# Editing a minibinder against PLAT domain-containing protein 2

The target is PLAT domain-containing protein 2 from Mesangiospermae, or possibly one domain of it.

Target sequence: MATNSDVALAEQKCTYTINVKTGTRADSGTDAIIGIVLADKSGDYIEIKDLVSWGGKMPAGHDYFENGNLDIFSGTERWLPGPVCLMRLNSDNSGYKPGWYVEYVDVTKSKTGSVSEHQLFTVEQWLAVDEPPYQLYAERSV

Starting binder sequence: QTKEEKKEKLLEKAQEFLEKYYKAAKKKKDAKKKGDKDKVYKLDNAISFALFMMRIIFIQLKSLQ

This is the structural model for those sequences.
């Protein structure tokens, strides 16, 4: 849904860089498909269903979300008018031992000619069915 | 013209997510009875997503004043 006065603004694009830190504890890594929703304080949002296919920036053959990784994702999406302040991570629980311990997500929103906007989300949580809190998602707000 | 149209569309979206919430909650109850743990966790994810999206929609409604 877009506002009338903001039709041109709703079609504006910018680059989102999303850095994701996987924990170092045993079996923190995952082969599951990891998605994210990012929203601003007005409720405008973007949905990325699969971070790797959307914007994985690591070299070919890289194992994303391996134990201890800092993985870099970058892609073009609609420009959120406000600073990013709400985040939901999700796992589809696919693959063998699909549990994932994520430490943080670091989001940078940038557009040529504008000041970059940065938001760190501390997560420090399993997305797993066999580790507390026994859920496949994490939601954080600032 | 446009603010009222936006409000109506947002309320329709919220109703759609509320329906998805209730459907998933009923399926979760059935999956718990059957002991299907994989299905329970996937339905929990769907439930929480519906609630998260309704939260976003209510934020959008509030910002319309």
């Amino acid at each position: 849904m877009a506002t009338n006065s903001d039709v041109a603004l709703a079609e504006q694009k910018c680059t989102y860089t999303i850095n994701v830190k996987t924990g170092t504890r045993a079996d923190s890594g995952t082969d599951a498909i990891i998605g994210i929703v990012l929203a601003d304080k007005s409720g405008d949002y973007i949905e990325i269903k699969d971070l790797v296919s959307w914007g994985g920036k690591m070299p070919a053959g890289h194992d994303y979300f391996e134990n201890g990784n800092l993985d870099i994702f970058s892609g073009t999406e609609r420009w959120l008018p406000g600073p990013v302040c709400l985040m939901r991570l999700n796992s589809d629980n696919s693959g063998y031992k699909p549990g994932w311990y994520v430490e943080y997500v670091d989001v940078t929103k940038s557009k040529t000619g504008s000041v970059s906007e940065h938001q760190l989300f501390t997560v420090e949580q399993w997305l797993a069915v066999d580790e507390p809190p026994y859920q496949l998602y994490a939601e954080r707000s600032v | 013209q446009t603010k009222e149209e936006k409000k109506e569309k947002l309320l329709e979206k919220a109703q759609e997510f509320l329906e998805k919430y209730y459907k998933a909650a009923k399926k979760k109850k059935d999956a718990k009875k059957k002991g299907d743990k994989d299905k329970v966790y996937k339905l929990d994810n769907a439930i929480s997503f519906a609630l998260f999206m309704m939260r976003i929609i209510f934020i959008q409604l509030k910002s319309l004043q």

The structures and outcomes described here are predictions from a computational model, and none has been verified by measurement.

Trial 1. Consider Leu10Val, which is predicted to worsen binding. Position 10 lies in the binder's first helix, where neither side chain keeps in touch with the target. Elsewhere, binder Phe49 picks up packing against target Val37, so the contacts do not explain the loss. Valine's weaker preference for helices may be responsible. The starting sequence remains the working design.

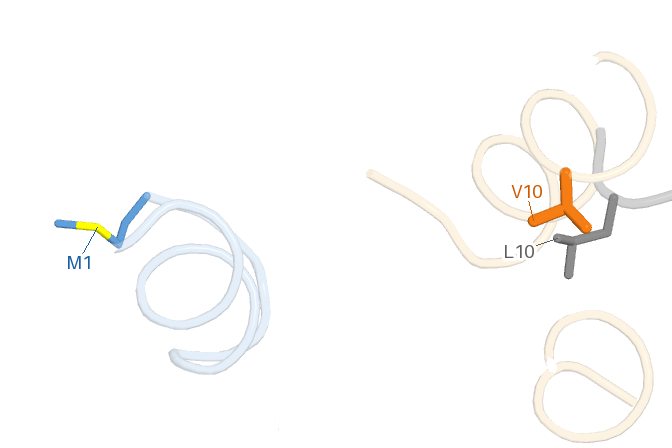
Leu10Val, with the old side chain in gray, the new one in orange and target Met1 in blue. Dashes in these pictures mark polar contacts in a single prediction; the discussion ignores those that don't recur across predictions.

Trial 2. Asn45Asp with Met53Arg: a far worse binder, by prediction. Both sites are in the second helix. Binder Asp45 keeps the backbone hydrogen bond to target Arg88 and turns the side-chain hydrogen bond into a salt bridge. Binder Arg53 lies against target Tyr45, as methionine does, and adds a hydrogen bond to it. These contacts look favorable, but may not repay the cost of drawing charged groups out of water. Neither edit can be blamed alone, and both are dropped.

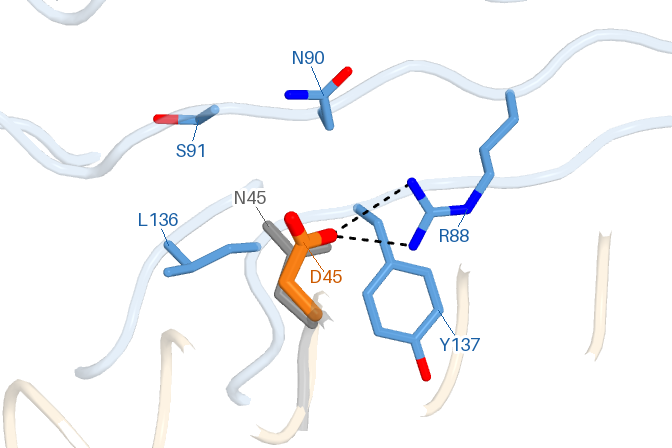
Asn45Asp, shown with target Arg88, Asn90, Ser91, Leu136 and Tyr137.

Trial 3. With Ile56Leu, the binder is predicted to grip the target better. In the second helix, isoleucine rests against target Gly43 and Tyr45. Leucine keeps both and also reaches target Ala39, while binder Met53 gains contact with target Val37. The two side chains are the same size, so the likely advantage is shape: branching farther from the backbone may fit this largely nonpolar patch better, and it also suits a helix. Leu56 enters the working design.

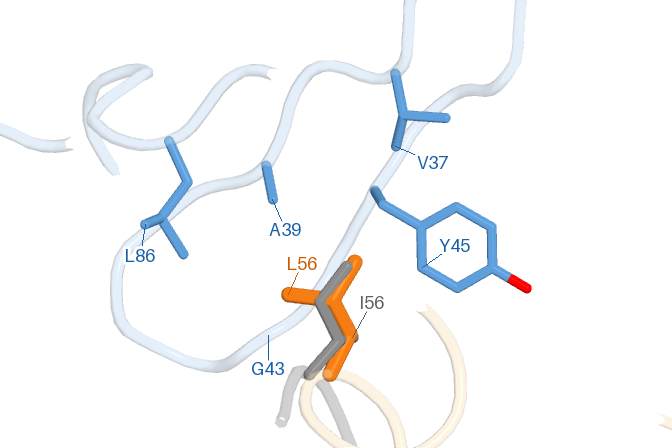
Ile56Leu, shown with target Val37, Ala39, Gly43, Tyr45 and Leu86.

Trial 4. Variant Ile59Val behaves in the model as a binder equivalent to the working design. Late in the second helix, either side chain lies against the target loop at Ser42 and Gly43. The extra carbon of isoleucine apparently contributes little there. The edit is not kept.

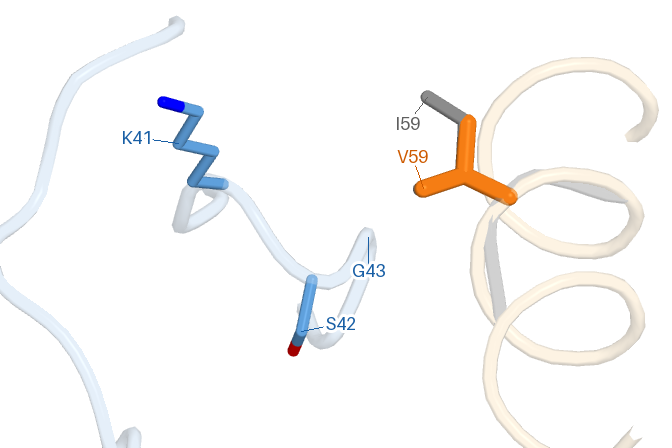
Ile59Val, shown with target Lys41, Ser42 and Gly43.

Trial 5. Adding Lys28Tyr and Ile59Leu to the binder is expected to make binding tighter. Position 28, in the first helix, has no lasting contact with the target as either lysine or tyrosine. Binder Leu59 stays against target Gly43 but gives up isoleucine's contact with Ser42. The contacts offer no clear reason for the gain, and the credit cannot be divided between the edits. Both join the working design.

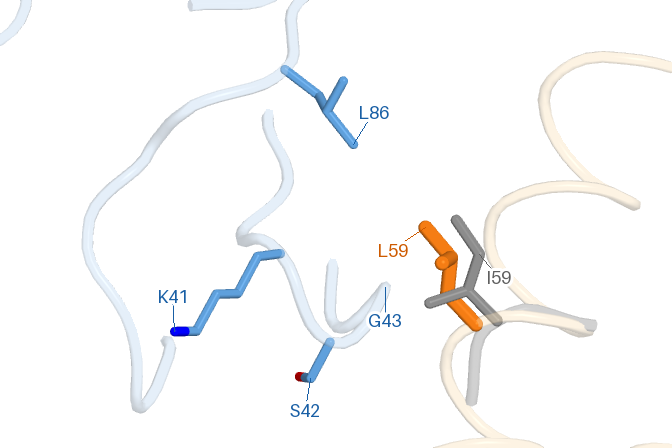
Ile59Leu, shown with target Lys41, Ser42, Gly43 and Leu86.

Trial 6. For the variant with Lys13Leu and Gln60Asp, predicted binding deteriorates. In the first helix, position 13 loses only a glancing contact with target Tyr45. In the second, binder Gln60 lies against target Gly43 and hydrogen bonds to its backbone. Aspartate loses these interactions, retains the backbone-to-backbone bond with target Ser42, and puts a negative charge near target Asp44. The lost bond and the repulsion are plausible causes, though this trial alone cannot separate the edits. Neither is kept.

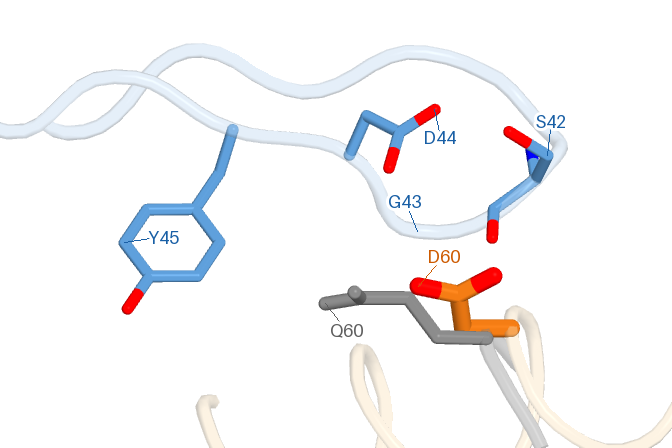
Gln60Asp, shown with target Ser42, Gly43, Asp44 and Tyr45.

Trial 7. Consider Leu59Thr, which tends to leave modelled binding alone. Leucine touches target Gly43, whereas threonine touches both Ser42 and Gly43. Binder Phe49 also gains contact with target Val37, and binder Phe52 with target Leu86. The added contacts bring no evident benefit, and this loop seems to accept a small polar neighbor as readily as a nonpolar one. The working design keeps Leu59.

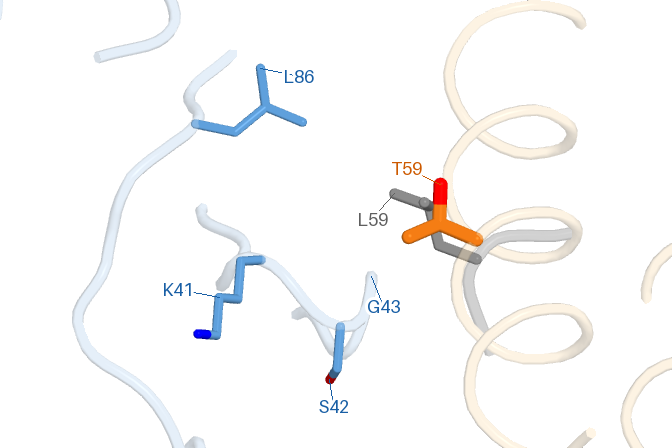
Leu59Thr, shown with target Lys41, Ser42, Gly43 and Leu86.

Trial 8. Arg55Lys: essentially no change in predicted binding. From the second helix, arginine forms a salt bridge with target Glu139. The shorter lysine carries the same charge but finds no regular partner on the target. The bridge therefore seems to be worth little, perhaps because water competes well for both charged groups. Arg55 stays.

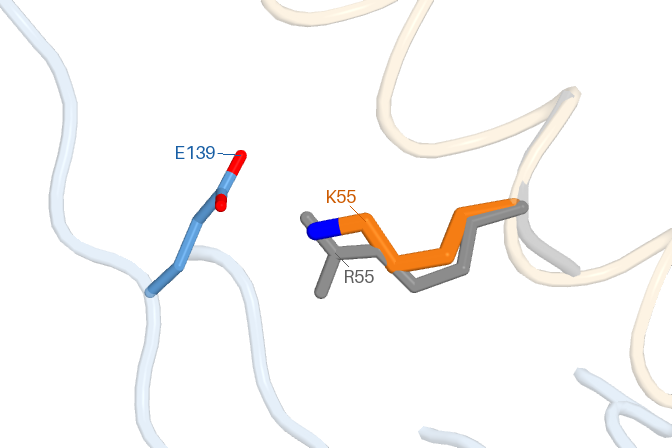
Arg55Lys, shown with target Glu139.

Trial 9. With Lys13Leu alone, the binder is predicted to grip the target about as well as before. Lysine and leucine each only graze target Tyr45, so the charge at this first-helix position appears dispensable. The result also points to Gln60Asp as the likely source of the loss in trial 6. The working design is unchanged.

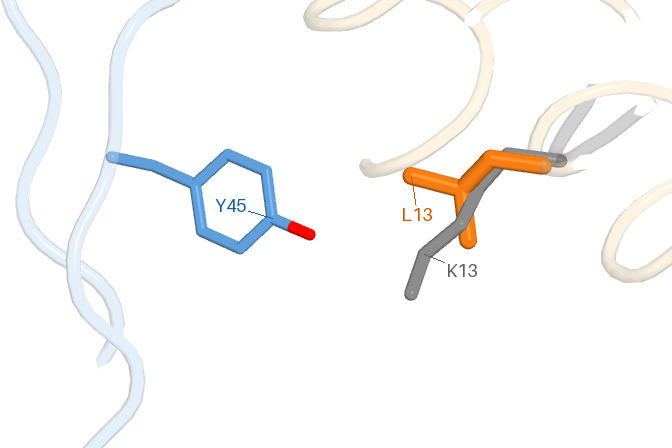
Lys13Leu, shown with target Tyr45.

Trial 10. Variant Leu56Glu behaves in the model as a severely compromised binder. Glutamate abandons leucine's contacts with target Ala39, Gly43 and Tyr45 for target Leu86, and the binder shifts on the surface. Binder Asn45 loses its hydrogen bond to the backbone of target Ser91 and its contact with Leu136, and binder Phe52 leaves target Val37. In the first helix, Lys9 gains a salt bridge to target Asp44, while Leu10 and Lys13 meet target Ser42 and Gly43, respectively, without making up the loss. The patch that accommodates leucine probably cannot bury a charge. The edit is dropped.

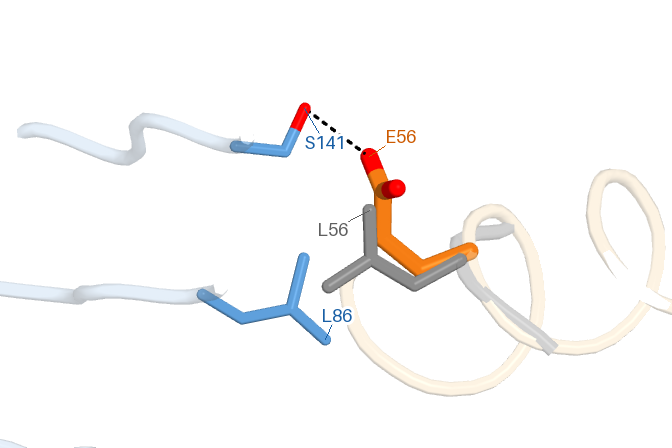
Leu56Glu, with the old binder laid onto the new pose and target Leu86 and Ser141 drawn.

Trial 11. Adding Tyr41Ile and Phe52Ile is expected to make little difference to binding. Both lie in the second helix. Binder Ile41 keeps tyrosine's contacts with target Val129 and Tyr134 and adds Gln135 and Leu136. Binder Ile52 retains target Glu139 but loses the ring's packing against Val37 and Arg88. Binder Asp38 also settles against target Val129, and binder Lys42 against target Asn93 and Leu136. A gain at one site may offset a loss at the other, or both edits may be neutral. Neither is carried forward.

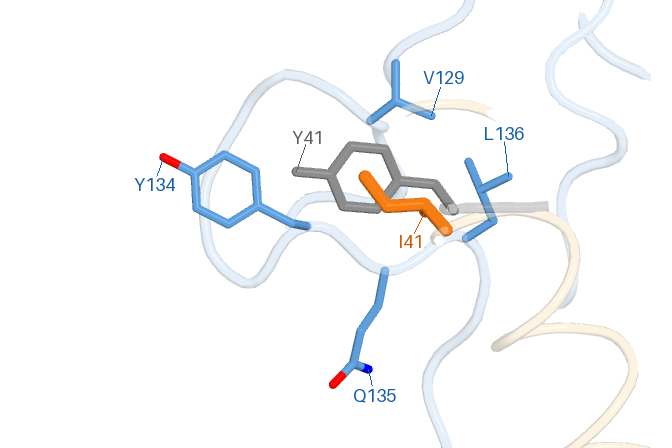
Tyr41Ile, shown with target Val129, Tyr134, Gln135 and Leu136.

Trial 12. For the Lys13Val variant, computed binding persists more or less unchanged. The short, branched valine loses lysine's faint contact with target Tyr45 and makes no lasting one in its place. As with leucine, this suggests that binder position 13 lies outside the important part of the interface. Lysine is retained.

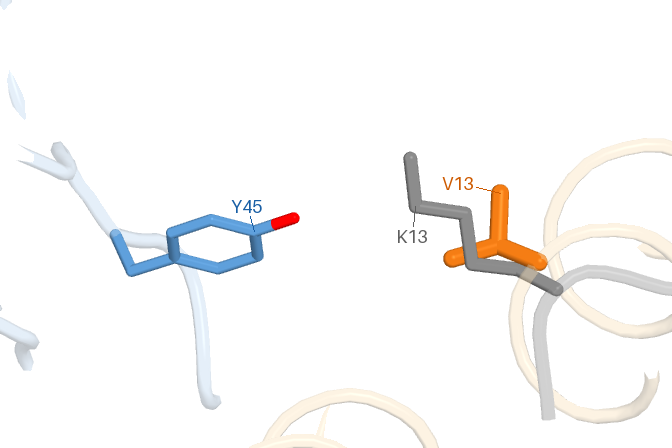
Lys13Val, shown with target Tyr45.

Trial 13. Consider Tyr41Ala, which is predicted to improve binding. The binder's tyrosine lies against target loop residues Val129 and Tyr134. Alanine keeps Val129, gives up Tyr134 and meets target Leu136. A small side chain that favors helices may let this part of the second helix seat more comfortably. Isoleucine also reaches Leu136 in trial 11, without a net gain, but it is bulkier and comes with a second edit. Ala41 joins the working design.

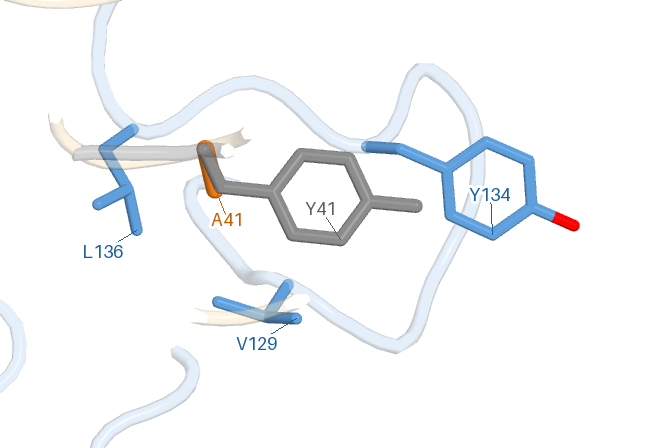
Tyr41Ala, shown with target Val129, Tyr134 and Leu136.

Trial 14. Leu59Thr, now in the presence of Ala41: no appreciable change in predicted binding. Threonine again adds target Ser42 to leucine's contact with Gly43. Binder Phe52, Met53 and Gln60 gain packing against target Leu86, Val37 and Asp44, respectively. As in trial 7, a more extensive set of contacts does not amount to a better design, and Leu59 stays.

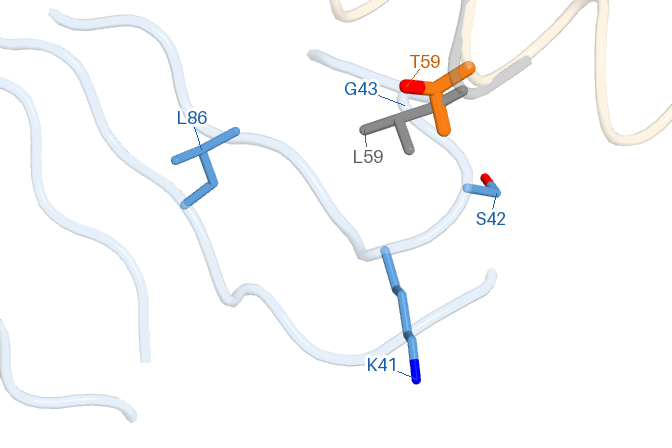
Leu59Thr, shown with target Lys41, Ser42, Gly43 and Leu86.

Trial 15. With Lys13Ser and Asp38His, the binder's modelled grip on the target is about the same. Serine gives up lysine's marginal contact with target Tyr45. Early in the second helix, Asp38 only brushes target Asn93 and Val129, whereas histidine rests against Val129. Both positions appear too peripheral for these changes to matter, and neither edit is kept.

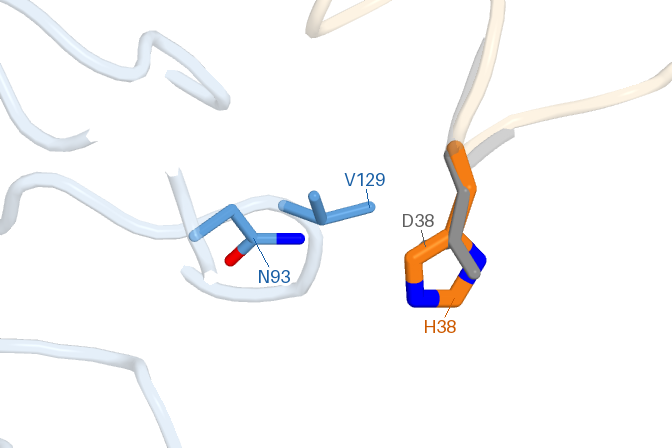
Asp38His, shown with target Asn93 and Val129.

Trial 16. Variant Asp38Tyr is predicted to behave much like the working design. In place of aspartate's slight contacts with target Asn93 and Val129, tyrosine lies against Val129 and hydrogen bonds to target Asp130. At the rim of an interface, such a bond may merely replace one to water, which could explain the lack of benefit. Asp38 remains.

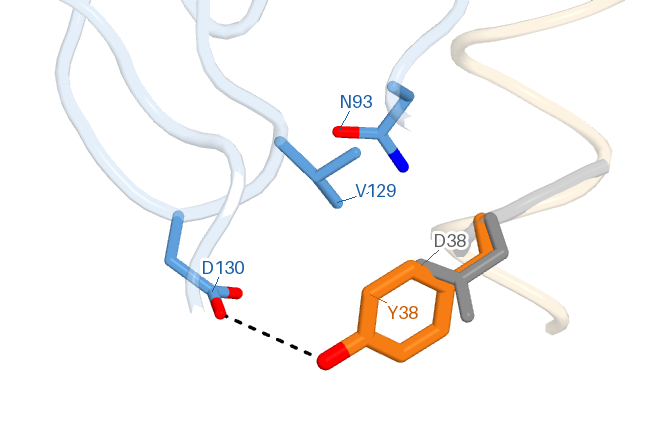
Asp38Tyr, shown with target Asn93, Val129 and Asp130.

Trial 17. Adding Lys42Tyr and Asn45Tyr to the binder's second helix is expected to make binding weaker. Binder Lys42 skims target Asp92, Asn93 and Leu136, while its replacement holds no consistent contact. At binder position 45, tyrosine keeps the backbone hydrogen bond to target Arg88 and the packing against Leu136 and Tyr137, and adds contact with Asn90. It loses asparagine's side-chain hydrogen bonds to target Arg88 and the Ser91 backbone. That loss is the likeliest cause, although the edit is not tested alone. Both edits are dropped.

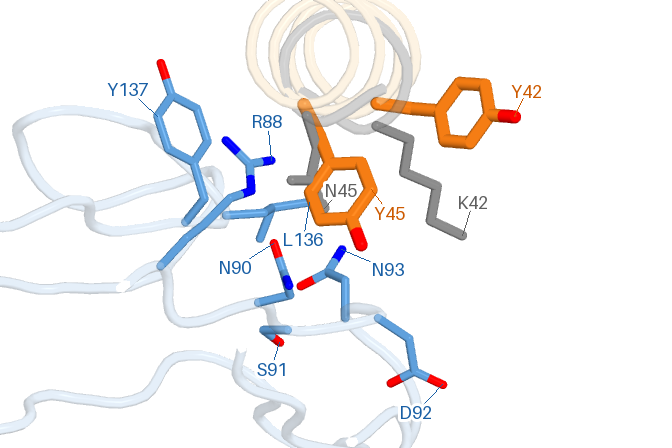
Asn45Tyr and Lys42Tyr, shown with target Arg88, Asn90, Ser91, Asp92, Asn93, Leu136 and Tyr137.

Trial 18. For the Lys13Ile variant, predicted binding stays about the same. Isoleucine loses lysine's light touch on target Tyr45, and binder Met53 gains contact with target Val37. This agrees with the leucine and valine variants, in which a nonpolar side chain at binder position 13 seems to offer nothing over lysine. The edit is not adopted.

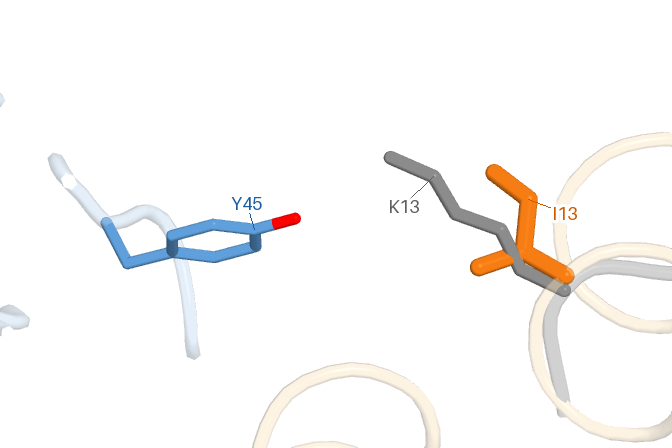
Lys13Ile, shown with target Tyr45.

Trial 19. Consider Lys42Leu with Ser63Ala, a pair that leaves computed binding much as it is. Binder Leu42 exchanges lysine's slight contacts with target Asp92, Asn93 and Leu136 for firmer packing against Leu136. Near the end of the second helix, Ala63 only grazes target Ser42, as serine does. Binder Met53 again meets target Val37. The extra nonpolar contact apparently adds little, and neither edit is kept.

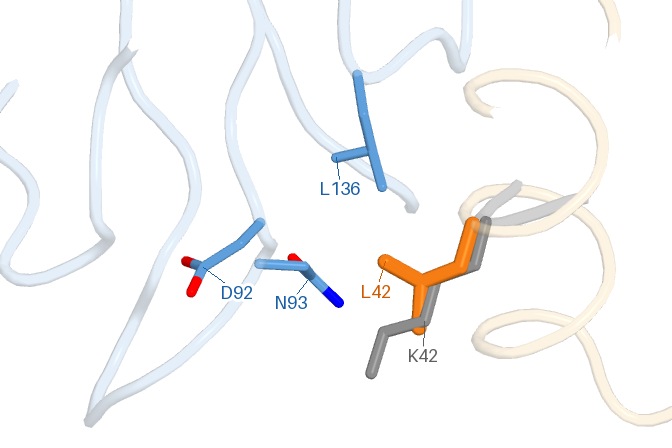
Lys42Leu, shown with target Asp92, Asn93 and Leu136.

The best design carries Lys28Tyr, Tyr41Ala, Ile56Leu and Ile59Leu. It is predicted to bind far better than the starting design, and its interface is modelled with confidence.

Final binder sequence: QTKEEKKEKLLEKAQEFLEKYYKAAKKYKDAKKKGDKDKVAKLDNAISFALFMMRLIFLQLKSLQ

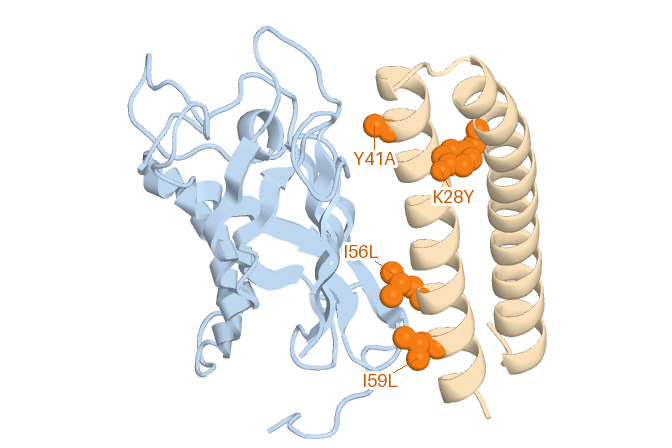
The whole final complex, with the target in pale blue, the binder in pale orange and the side chains that differ from the start as orange spheres.

The predictions favor a binder that lays its second helix across the target's strands and adjoining loops. In the middle of this interface are large nonpolar side chains: binder Phe49 against target Arg88, Phe52 against target Val37, Arg88 and Glu139, and Met53 against target Tyr45. None of these is varied alone, so the case for them rests mainly on the modelled structure. The clearest preference is at binder position 56, facing target Ala39, Gly43 and Tyr45, where leucine does better than isoleucine and far better than glutamate.

On either side, the predictions favor neutral side chains that form hydrogen bonds. Binder Asn45 bonds to target Arg88 and the Ser91 backbone, binder Ser48, which is never varied, bonds to Arg88, and binder Gln60 engages the target backbone at Ser42 and Gly43. At binder position 41, beside target Val129 and Leu136, a small alanine is preferred to tyrosine. Binder position 59 accepts several side chains, and the benefit of Leu59 is seen only together with Tyr28.

The predictions argue against a negative charge at binder position 56 and, most likely, at position 60 near target Asp44. With less certainty, because the edits come in pairs, they also disfavor charging binder positions 45 and 53 or placing tyrosines at 42 and 45. Binder positions 13, 38, 55 and 63 appear tolerant of the substitutions tried, and adding contacts at the margins is not in itself expected to tighten binding.